Fitting a nanobody to a Bys1 family protein

A surface rich in glycine and small polar residues poses a chemical problem: a binder must shield it from water while satisfying its exposed hydrogen-bonding groups. The site considered here, on a Bys1 family protein from Paracoccidioides brasiliensis, combines such loops with strands bearing nonpolar and charged side chains.

Target: MRFSPLLLGALAALTPAAQAVGNAIVINKCTFPAFLNSVGSQIGPEKYLAPNGGRYSEPFRRDPQSGGIALKITRESGGLVKGAPQTIYAYNLNNNLIWYDLSNVFGNPFEPKALRLSPSDTRCPTIFWPNGVPPAGSQTRNCQPNSDVILTLCA

Starting nanobody: QVQLVESGGGLVQAGGSLRLSCAASGRNFRYYVIGWFRQAPGKEREFVAAINLLFGNTYYADSVKGRFTISRDNAKNTVYLQMNSLKPEDTAVYYCAAALLGGEVISRPESYDYWGQGTQVTVSS

This is the structural model for those sequences.
Amino acid sequence: MRFSPLLLGALAALTPAAQAVGNAIVINKCTFPAFLNSVGSQIGPEKYLAPNGGRYSEPFRRDPQSGGIALKITRESGGLVKGAPQTIYAYNLNNNLIWYDLSNVFGNPFEPKALRLSPSDTRCPTIFWPNGVPPAGSQTRNCQPNSDVILTLCA
Amino acid sequence: QVQLVESGGGLVQAGGSLRLSCAASGRNFRYYVIGWFRQAPGKEREFVAAINLLFGNTYYADSVKGRFTISRDNAKNTVYLQMNSLKPEDTAVYYCAAALLGGEVISRPESYDYWGQGTQVTVSS
């Protein structure tokens, strides 16, 4: 009867199965519409976020030709192309973590309404902007990759 | 309104090393991908390496993998290209460039909105 020390690879079966990833979610609780493009190396189609609960969801994804994925959100249709003020929810799957970040460019489109970027895993940090304007310091956090990470507009 | 200034170029013998720096100024620099490109006389600008300043991911052309290392110092708003085991075919003007995260293709010069002046690297045989 052979003891096979090569079956110590069965201990490597303790490696978690390739995990399902969570979702990037945006929920519009504002009383006005918002417009979203999911942007990696390609600009995705504009999505309408209806007032009072419109939502968008995508599984976390990688784009090897881009530095990450940016959900770019404006208050007017075609806003991305026109260079309108944007709130950007950026994410990156890296080293078995989901990294997330919140930023504004070209203005503060949701000022003075609150913005909340929260993982569904409540052990992971929330980014909360009580007036829709970025505070000082890093707005980048991470969580385990099966958590959803939810941006609420007018939180 | 990002401004980029390269430094660290020069003459080096084959097998040697150089470290290029790309000093950036401007607001919101951390939201950019910083790429290094090079252009030899009579050739098109070619991708060398890039770093996502927000998330830290790095990218390399196949011709430089294992020899070049891109890194950053966020406190100084500076990106570095450590070039080891240099070969005569690495001779070129090296440019750093910046692309706002989202919509960029890392290896395409057309994705980059801001460019430095370039620094010459010459590798003698």
């Amino acid at each position: 009867m052979r003891f096979s020390p090569l079956l110590l690879g069965a201990l490597a079966a303790l490696t978690p199965a390739a995990q399902a990833v969570g979702n990037a979610i945006v929920i519009n609780k504002c009383t006005f519409p918002a417009f979203l493009n999911s942007v990696g190396s390609q600009i995705g189609p504009e999505k309408y976020l209806a007032p009072n609960g419109g939502r968008y969801s995508e599984p976390f994804r990688r784009d090897p030709q881009s530095g990450g994925i940016a959900l770019k959100i404006t208050r007017e249709s075609g806003g991305l192309v026109k260079g309108a003020p944007q709130t950007i929810y950026a994410y990156n799957l890296n080293n078995n973590l989901i990294w997330y970040d919140l930023s504004n460019v070209f203005g503060n489109p949701f000022e003075p309404k609150a913005l909340r970027l929260s993982p569904s895993d409540t052990r992971c940090p929330t980014i909360f902007w009580p007036n829709g304007v970025p505070p000082a310091g890093s707005q980048t956090r991470n969580c385990q990759p099966n958590s959803d990470v939810i941006l609420t507009l007018c939180a | 309104q990002v401004q980029l200034v390269e430094s660290g170029g020069g003459l080096v013998q084959a097998g040697g090393s150089l470290r290029l720096s790309c000093a950036a100024s401007g607001r919101n620099f951390r939201y950019y991908v910083i790429g290094w490109f090079r252009q030899a006389p009579g050739k098109e600008r070619e991708f060398v390496a890039a770093i996502n300043l927000l998330f830290g991911n790095t990218y390399y052309a196949d011709s430089v993998k294992g020899r070049f290392t891109i890194s950053r110092d966020n406190a100084k708003n500076t990106v570095y290209l450590q070039m080891n085991s240099l070969k005569p075919e690495d001779t070129a003007v090296y440019y750093c460039a910046a692309a706002l995260l989202g919509g960029e293709v890392i290896s395409r010069p057309e994705s980059y909105d801001y460019w430095g002046q370039g620094t010459q690297v010459t590798v003698s045989s």

Residues are numbered sequentially along each chain, without an antibody numbering scheme. All structures and binding outcomes here come from computation rather than experiment.

In the starting model, the nanobody's CDR2 lies against the target's strands and the loop around Gly67, while CDR3 reaches that loop, Gly40, Ser41 and Lys72. Each mutant is made from the best design so far, called the reference, and compared with it.

Under Y59N and G103Q, predicted affinity goes down sharply. In the reference, Tyr59 of CDR2 grazes the target's Pro64, Ser66 and Gly67, and Gly103 of CDR3 shares a backbone hydrogen bond with its Gly40. The mutant cannot be placed reliably, and neither mutation can be blamed alone.

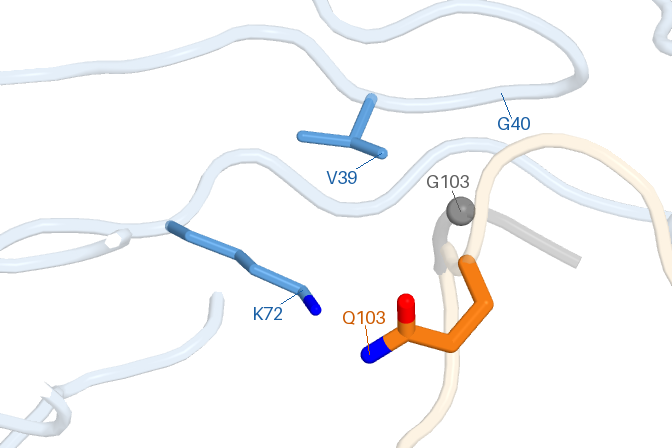
G103Q is shown near the target's Val39, Gly40 and Lys72, with the old residue gray, the new orange and the target blue. Here and below, any dashes link polar atoms that lie close in one sampled model; the text follows the consensus of the predictions, so the two can differ.

Should the binder carry Y59F and G103K, its affinity is expected to fall. Phenylalanine keeps the ring at 59, losing only the hydroxyl, while lysine adds a long, charged side chain at 103. The binding geometry is uncertain, but replacing Gly103, common to both mutants, may disturb the backbone's approach to the target's Gly40.

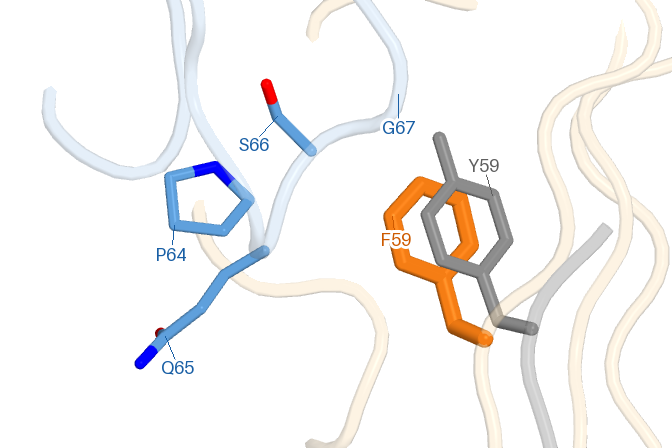
Y59F is shown beside target residues Pro64 through Gly67.

Due to F55I, the modelled interaction is severely undermined. Phe55 of CDR2 rests against the target's Ala90, Tyr91, Asn92, Trp99, Asp101 and Thr140. Isoleucine is also hydrophobic, yet yields no dependable model, suggesting that this patch needs the breadth of a flat ring.

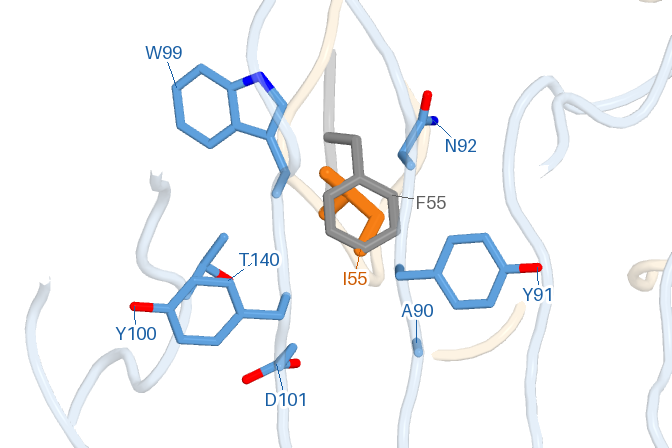
F55I is shown amid target residues including Ala90, Asn92 and Trp99.

The mutant with G102R and G103T is predicted to underperform the reference by a wide margin. These CDR3 glycines hydrogen-bond through their backbones to the target's Lys72 and Gly40, respectively. Side chains could crowd or reshape this stretch, although the mutant's position is unresolved.

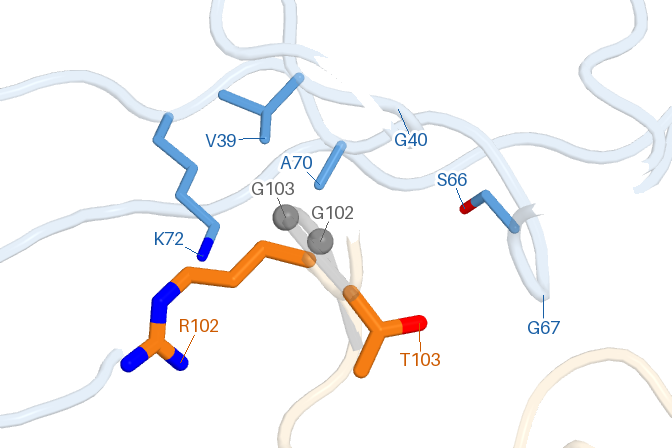
G102R and G103T are laid onto the reference pose near the target's Val39, Gly40 and Lys72.

Under N52L and F55R, computed affinity drops steeply. Asn52 of CDR2 touches the target's Gly67 and hydrogen-bonds to its backbone, a bond leucine's side chain cannot make. No convincing complex emerges. Given F55I, losing the ring at 55 could suffice to explain the drop, so little is learned about position 52.

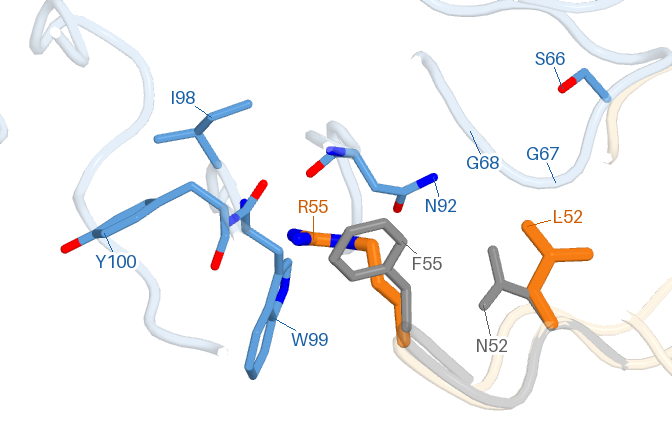
N52L and F55R are laid onto the reference pose near the target's Gly67, Asn92 and Trp99.

Should the binder carry G102A, its predicted affinity will fall. Alanine retains the backbone groups available to bond with the target's Lys72, but the mutant's placement is doubtful. Even a methyl group may be too bulky here, or may restrict a conformation that glycine adopts easily.

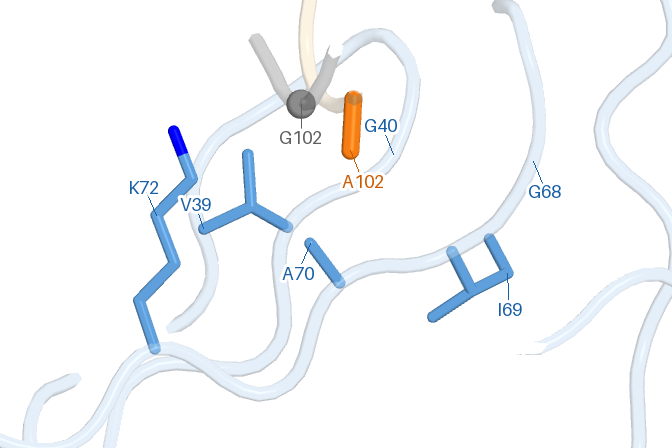
G102A is shown near the target's Val39, Ala70 and Lys72.

Due to L54Y and I106V, the interaction is predicted to weaken. Leu54 of CDR2 contacts the target's Asp101, while Ile106 of CDR3 lies against its Gln65 and Ser66 and bonds to the Gln65 backbone. One side chain grows and the other shrinks, and without a trustworthy model their effects cannot be separated.

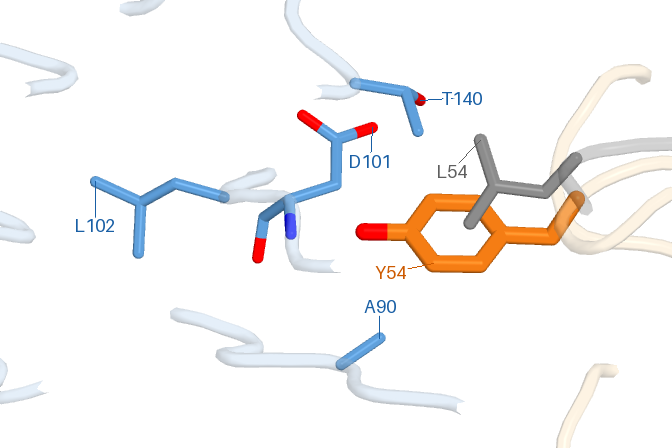
L54Y is shown near the target's Ala90, Asp101 and Thr140.

The L101E mutant's computed binding falls far short of the reference. Leu101 of CDR3 covers the target's Gly67 and Gly68. The new arrangement is undetermined, but a carboxylate there would probably surrender water without finding enough compensating interactions.

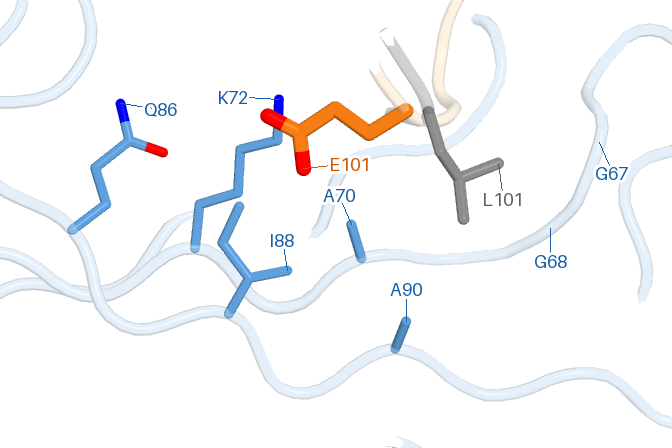
L101E is laid onto the reference pose near the target's Gly67, Gly68 and Ala70.

Under V105S, expected affinity goes down greatly. The binder's Val105, in CDR3, leans on the target's Ser41, and with serine no clear binding mode is found. Valine's branched, nonpolar side chain may supply packing or support the loop's shape, even though its partner is polar.

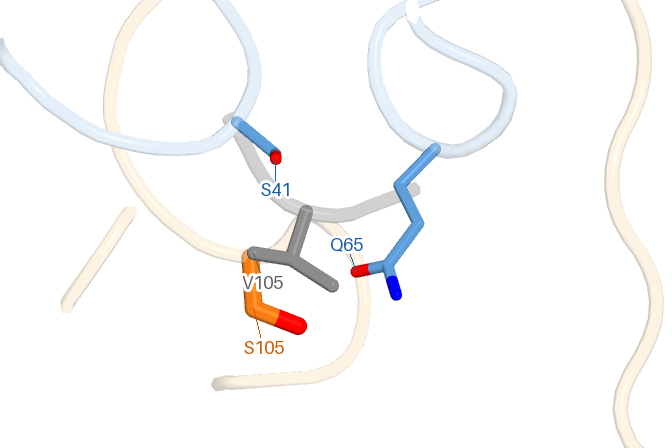
V105S is shown beside the target's Ser41 and Gln65.

Should the binder carry L54I and L101F, its affinity is predicted to rise markedly. Ile54 touches the target's Asp101, as leucine did. Phe101 still covers the target's Gly67 and Gly68 and extends to Ile69, Ala70 and Ala90, while the binder's Phe55 gains contact with the target's Tyr100. A ring lying across small residues plausibly explains the gain, though neither mutation is tested alone. This mutant becomes the reference.

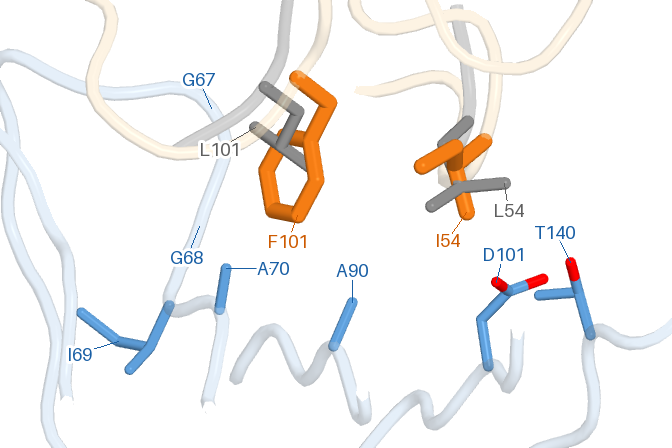
L54I and L101F are shown with target residues including Gly68, Ala70, Ala90 and Asp101.

Due to E104V, the modelled interaction is reinforced. Glu104 of CDR3 hydrogen-bonds to the target's Gly67 backbone, whereas valine only brushes its Gly40, Ser41, Gln65 and Ser66. The binder's Asn52 and Tyr59 also lose bonds to the target's backbone, while Phe101 gains a backbone bond to the target's Lys72. Perhaps removing a partly shielded charge outweighs the lost bonds. Val104 joins the reference.

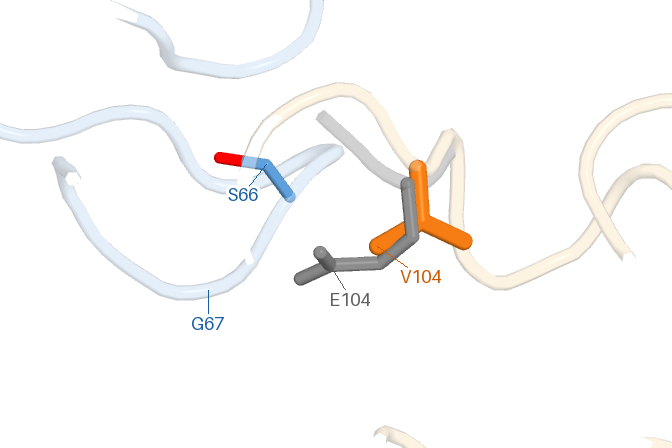
E104V is shown beside the target's Ser66 and Gly67.

The N52I mutant is predicted to outperform the reference. Asn52, now without its hydrogen bond, scarcely reaches the target's Gly67, whereas isoleucine sits against it. Replacing an idle amide with a nonpolar contact may explain the improvement, despite losses elsewhere: the binder's Phe55, Leu100 and Phe101 part from the target's Asp101, Val105 and Gly67, respectively. Ile52 is carried forward.

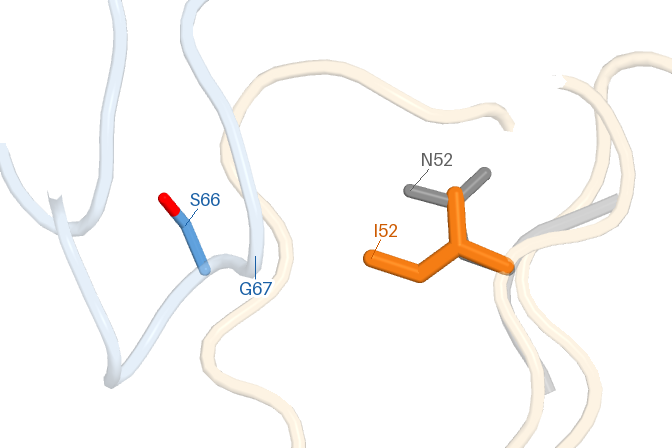
N52I is shown next to the target's Ser66 and Gly67.

Under F101W, computed affinity goes down. Tryptophan keeps phenylalanine's contacts, adds the target's Gly67 and hydrogen-bonds to its Ser66 backbone, and the binder's Phe55 regains the target's Asp101. These gains do not explain the decline, though the larger ring may fit with some strain. The reference keeps Phe101.

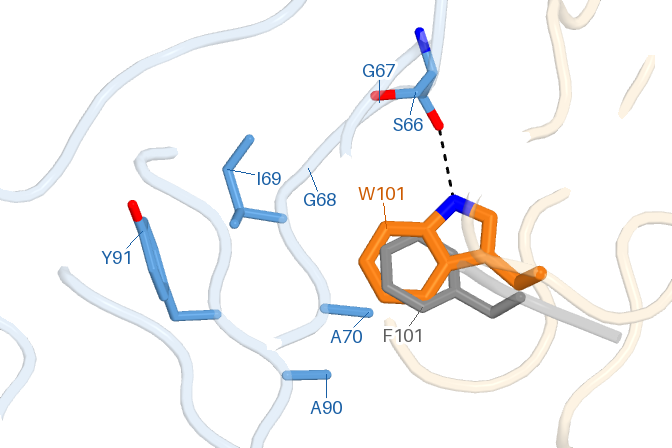
F101W is shown against target residues Ser66 through Ala70, Ala90 and Tyr91.

Should the binder carry G102E, its predicted affinity will fall steeply. In place of glycine's backbone bond, glutamate forms a salt bridge with the target's Lys72 and presses on its Val39 and Ala70. The binder's Asn57 and Phe101 gain hydrogen bonds, but its Phe101, Val105 and Ile106 lose packing against the target's Ile69, Ser41 and Gln65, respectively. Accommodating a side chain seems to cost CDR3 more than the salt bridge repays.

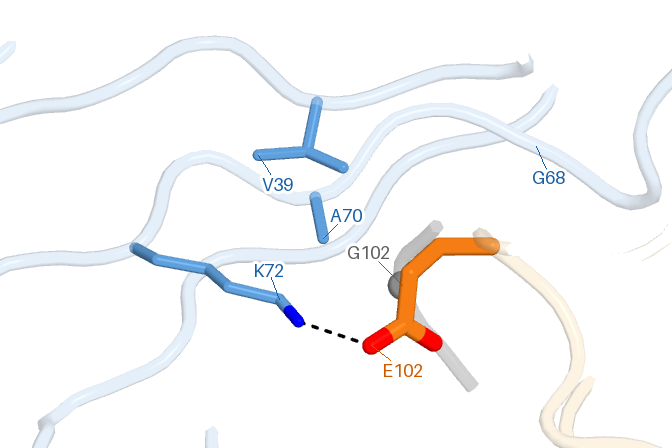
G102E is shown among the target's Val39, Gly68, Ala70 and Lys72.

Due to R30L and I52H, the computed interaction is greatly weakened. Arg30 of CDR1 forms a salt bridge with the target's Asp101, bonds to its Gly137 backbone and touches Ser138. Leucine cannot supply those polar interactions, and histidine puts a polar ring where Ile52 meets the target's Gly67. The mutant has no well-defined placement, and either mutation could be responsible.

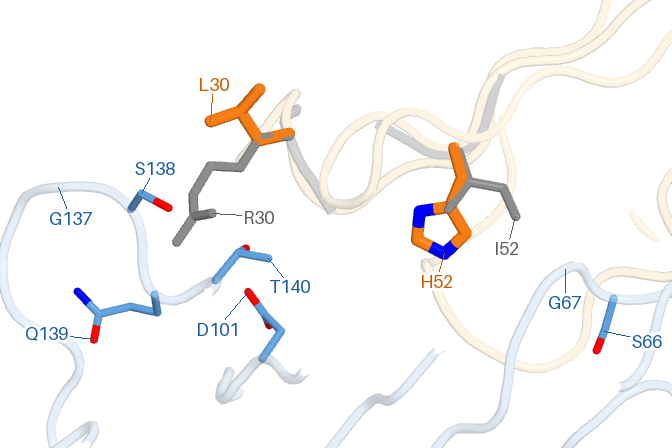
R30L and I52H are laid onto the reference pose near the target's Gly67, Asp101 and Gly137.

The G102A mutant, made from the current reference, is predicted to underperform it. Alanine keeps the backbone bond to the target's Lys72 and adds contact with its Val39 and Ala70, but the binder's Val105 leaves the target's Ser41. Glutamate causes the same loss, suggesting that a side chain at 102 displaces the loop.

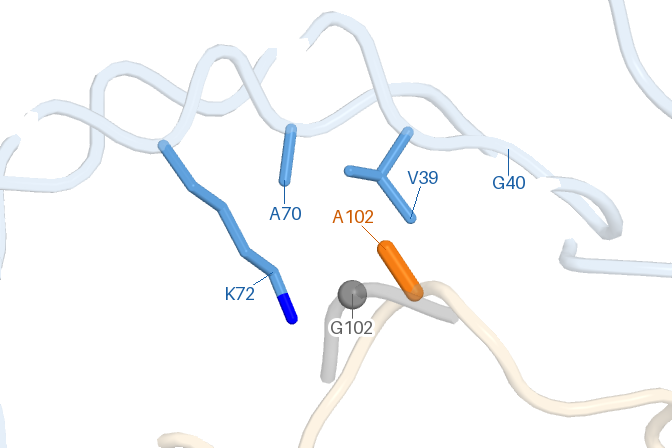
G102A is shown with the target's Val39, Gly40, Ala70 and Lys72.

The best design overall carries N52I, L54I, L101F and E104V. Its interface is modelled with confidence, and its predicted binding far exceeds that of the start.

Final nanobody: QVQLVESGGGLVQAGGSLRLSCAASGRNFRYYVIGWFRQAPGKEREFVAAIILIFGNTYYADSVKGRFTISRDNAKNTVYLQMNSLKPEDTAVYYCAAALFGGVVISRPESYDYWGQGTQVTVSS

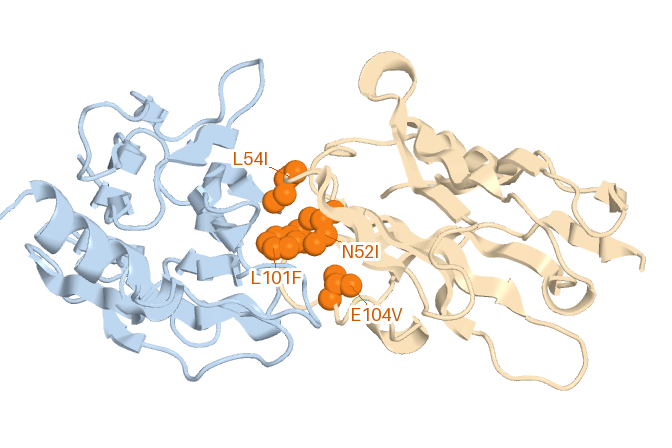
The final complex is shown with the target pale blue, the binder pale orange and the changed side chains as orange spheres.

For this target, the predictions favor two phenylalanines in the binder: Phe55 on the strands around the target's Ala90 and Trp99, and Phe101 across its Gly68 to Ala70. They favor branched, nonpolar side chains at binder positions 52, 104 and 105, and glycine at 102 beside the target's Lys72. The binder's Arg30, Gly103 and Ile106 also appear worth keeping, though each is changed only alongside another residue. The predictions disfavor losing the ring at 55, placing glutamate or tryptophan at 101, putting serine at 105, and every side chain tried at 102, even one that forms a salt bridge.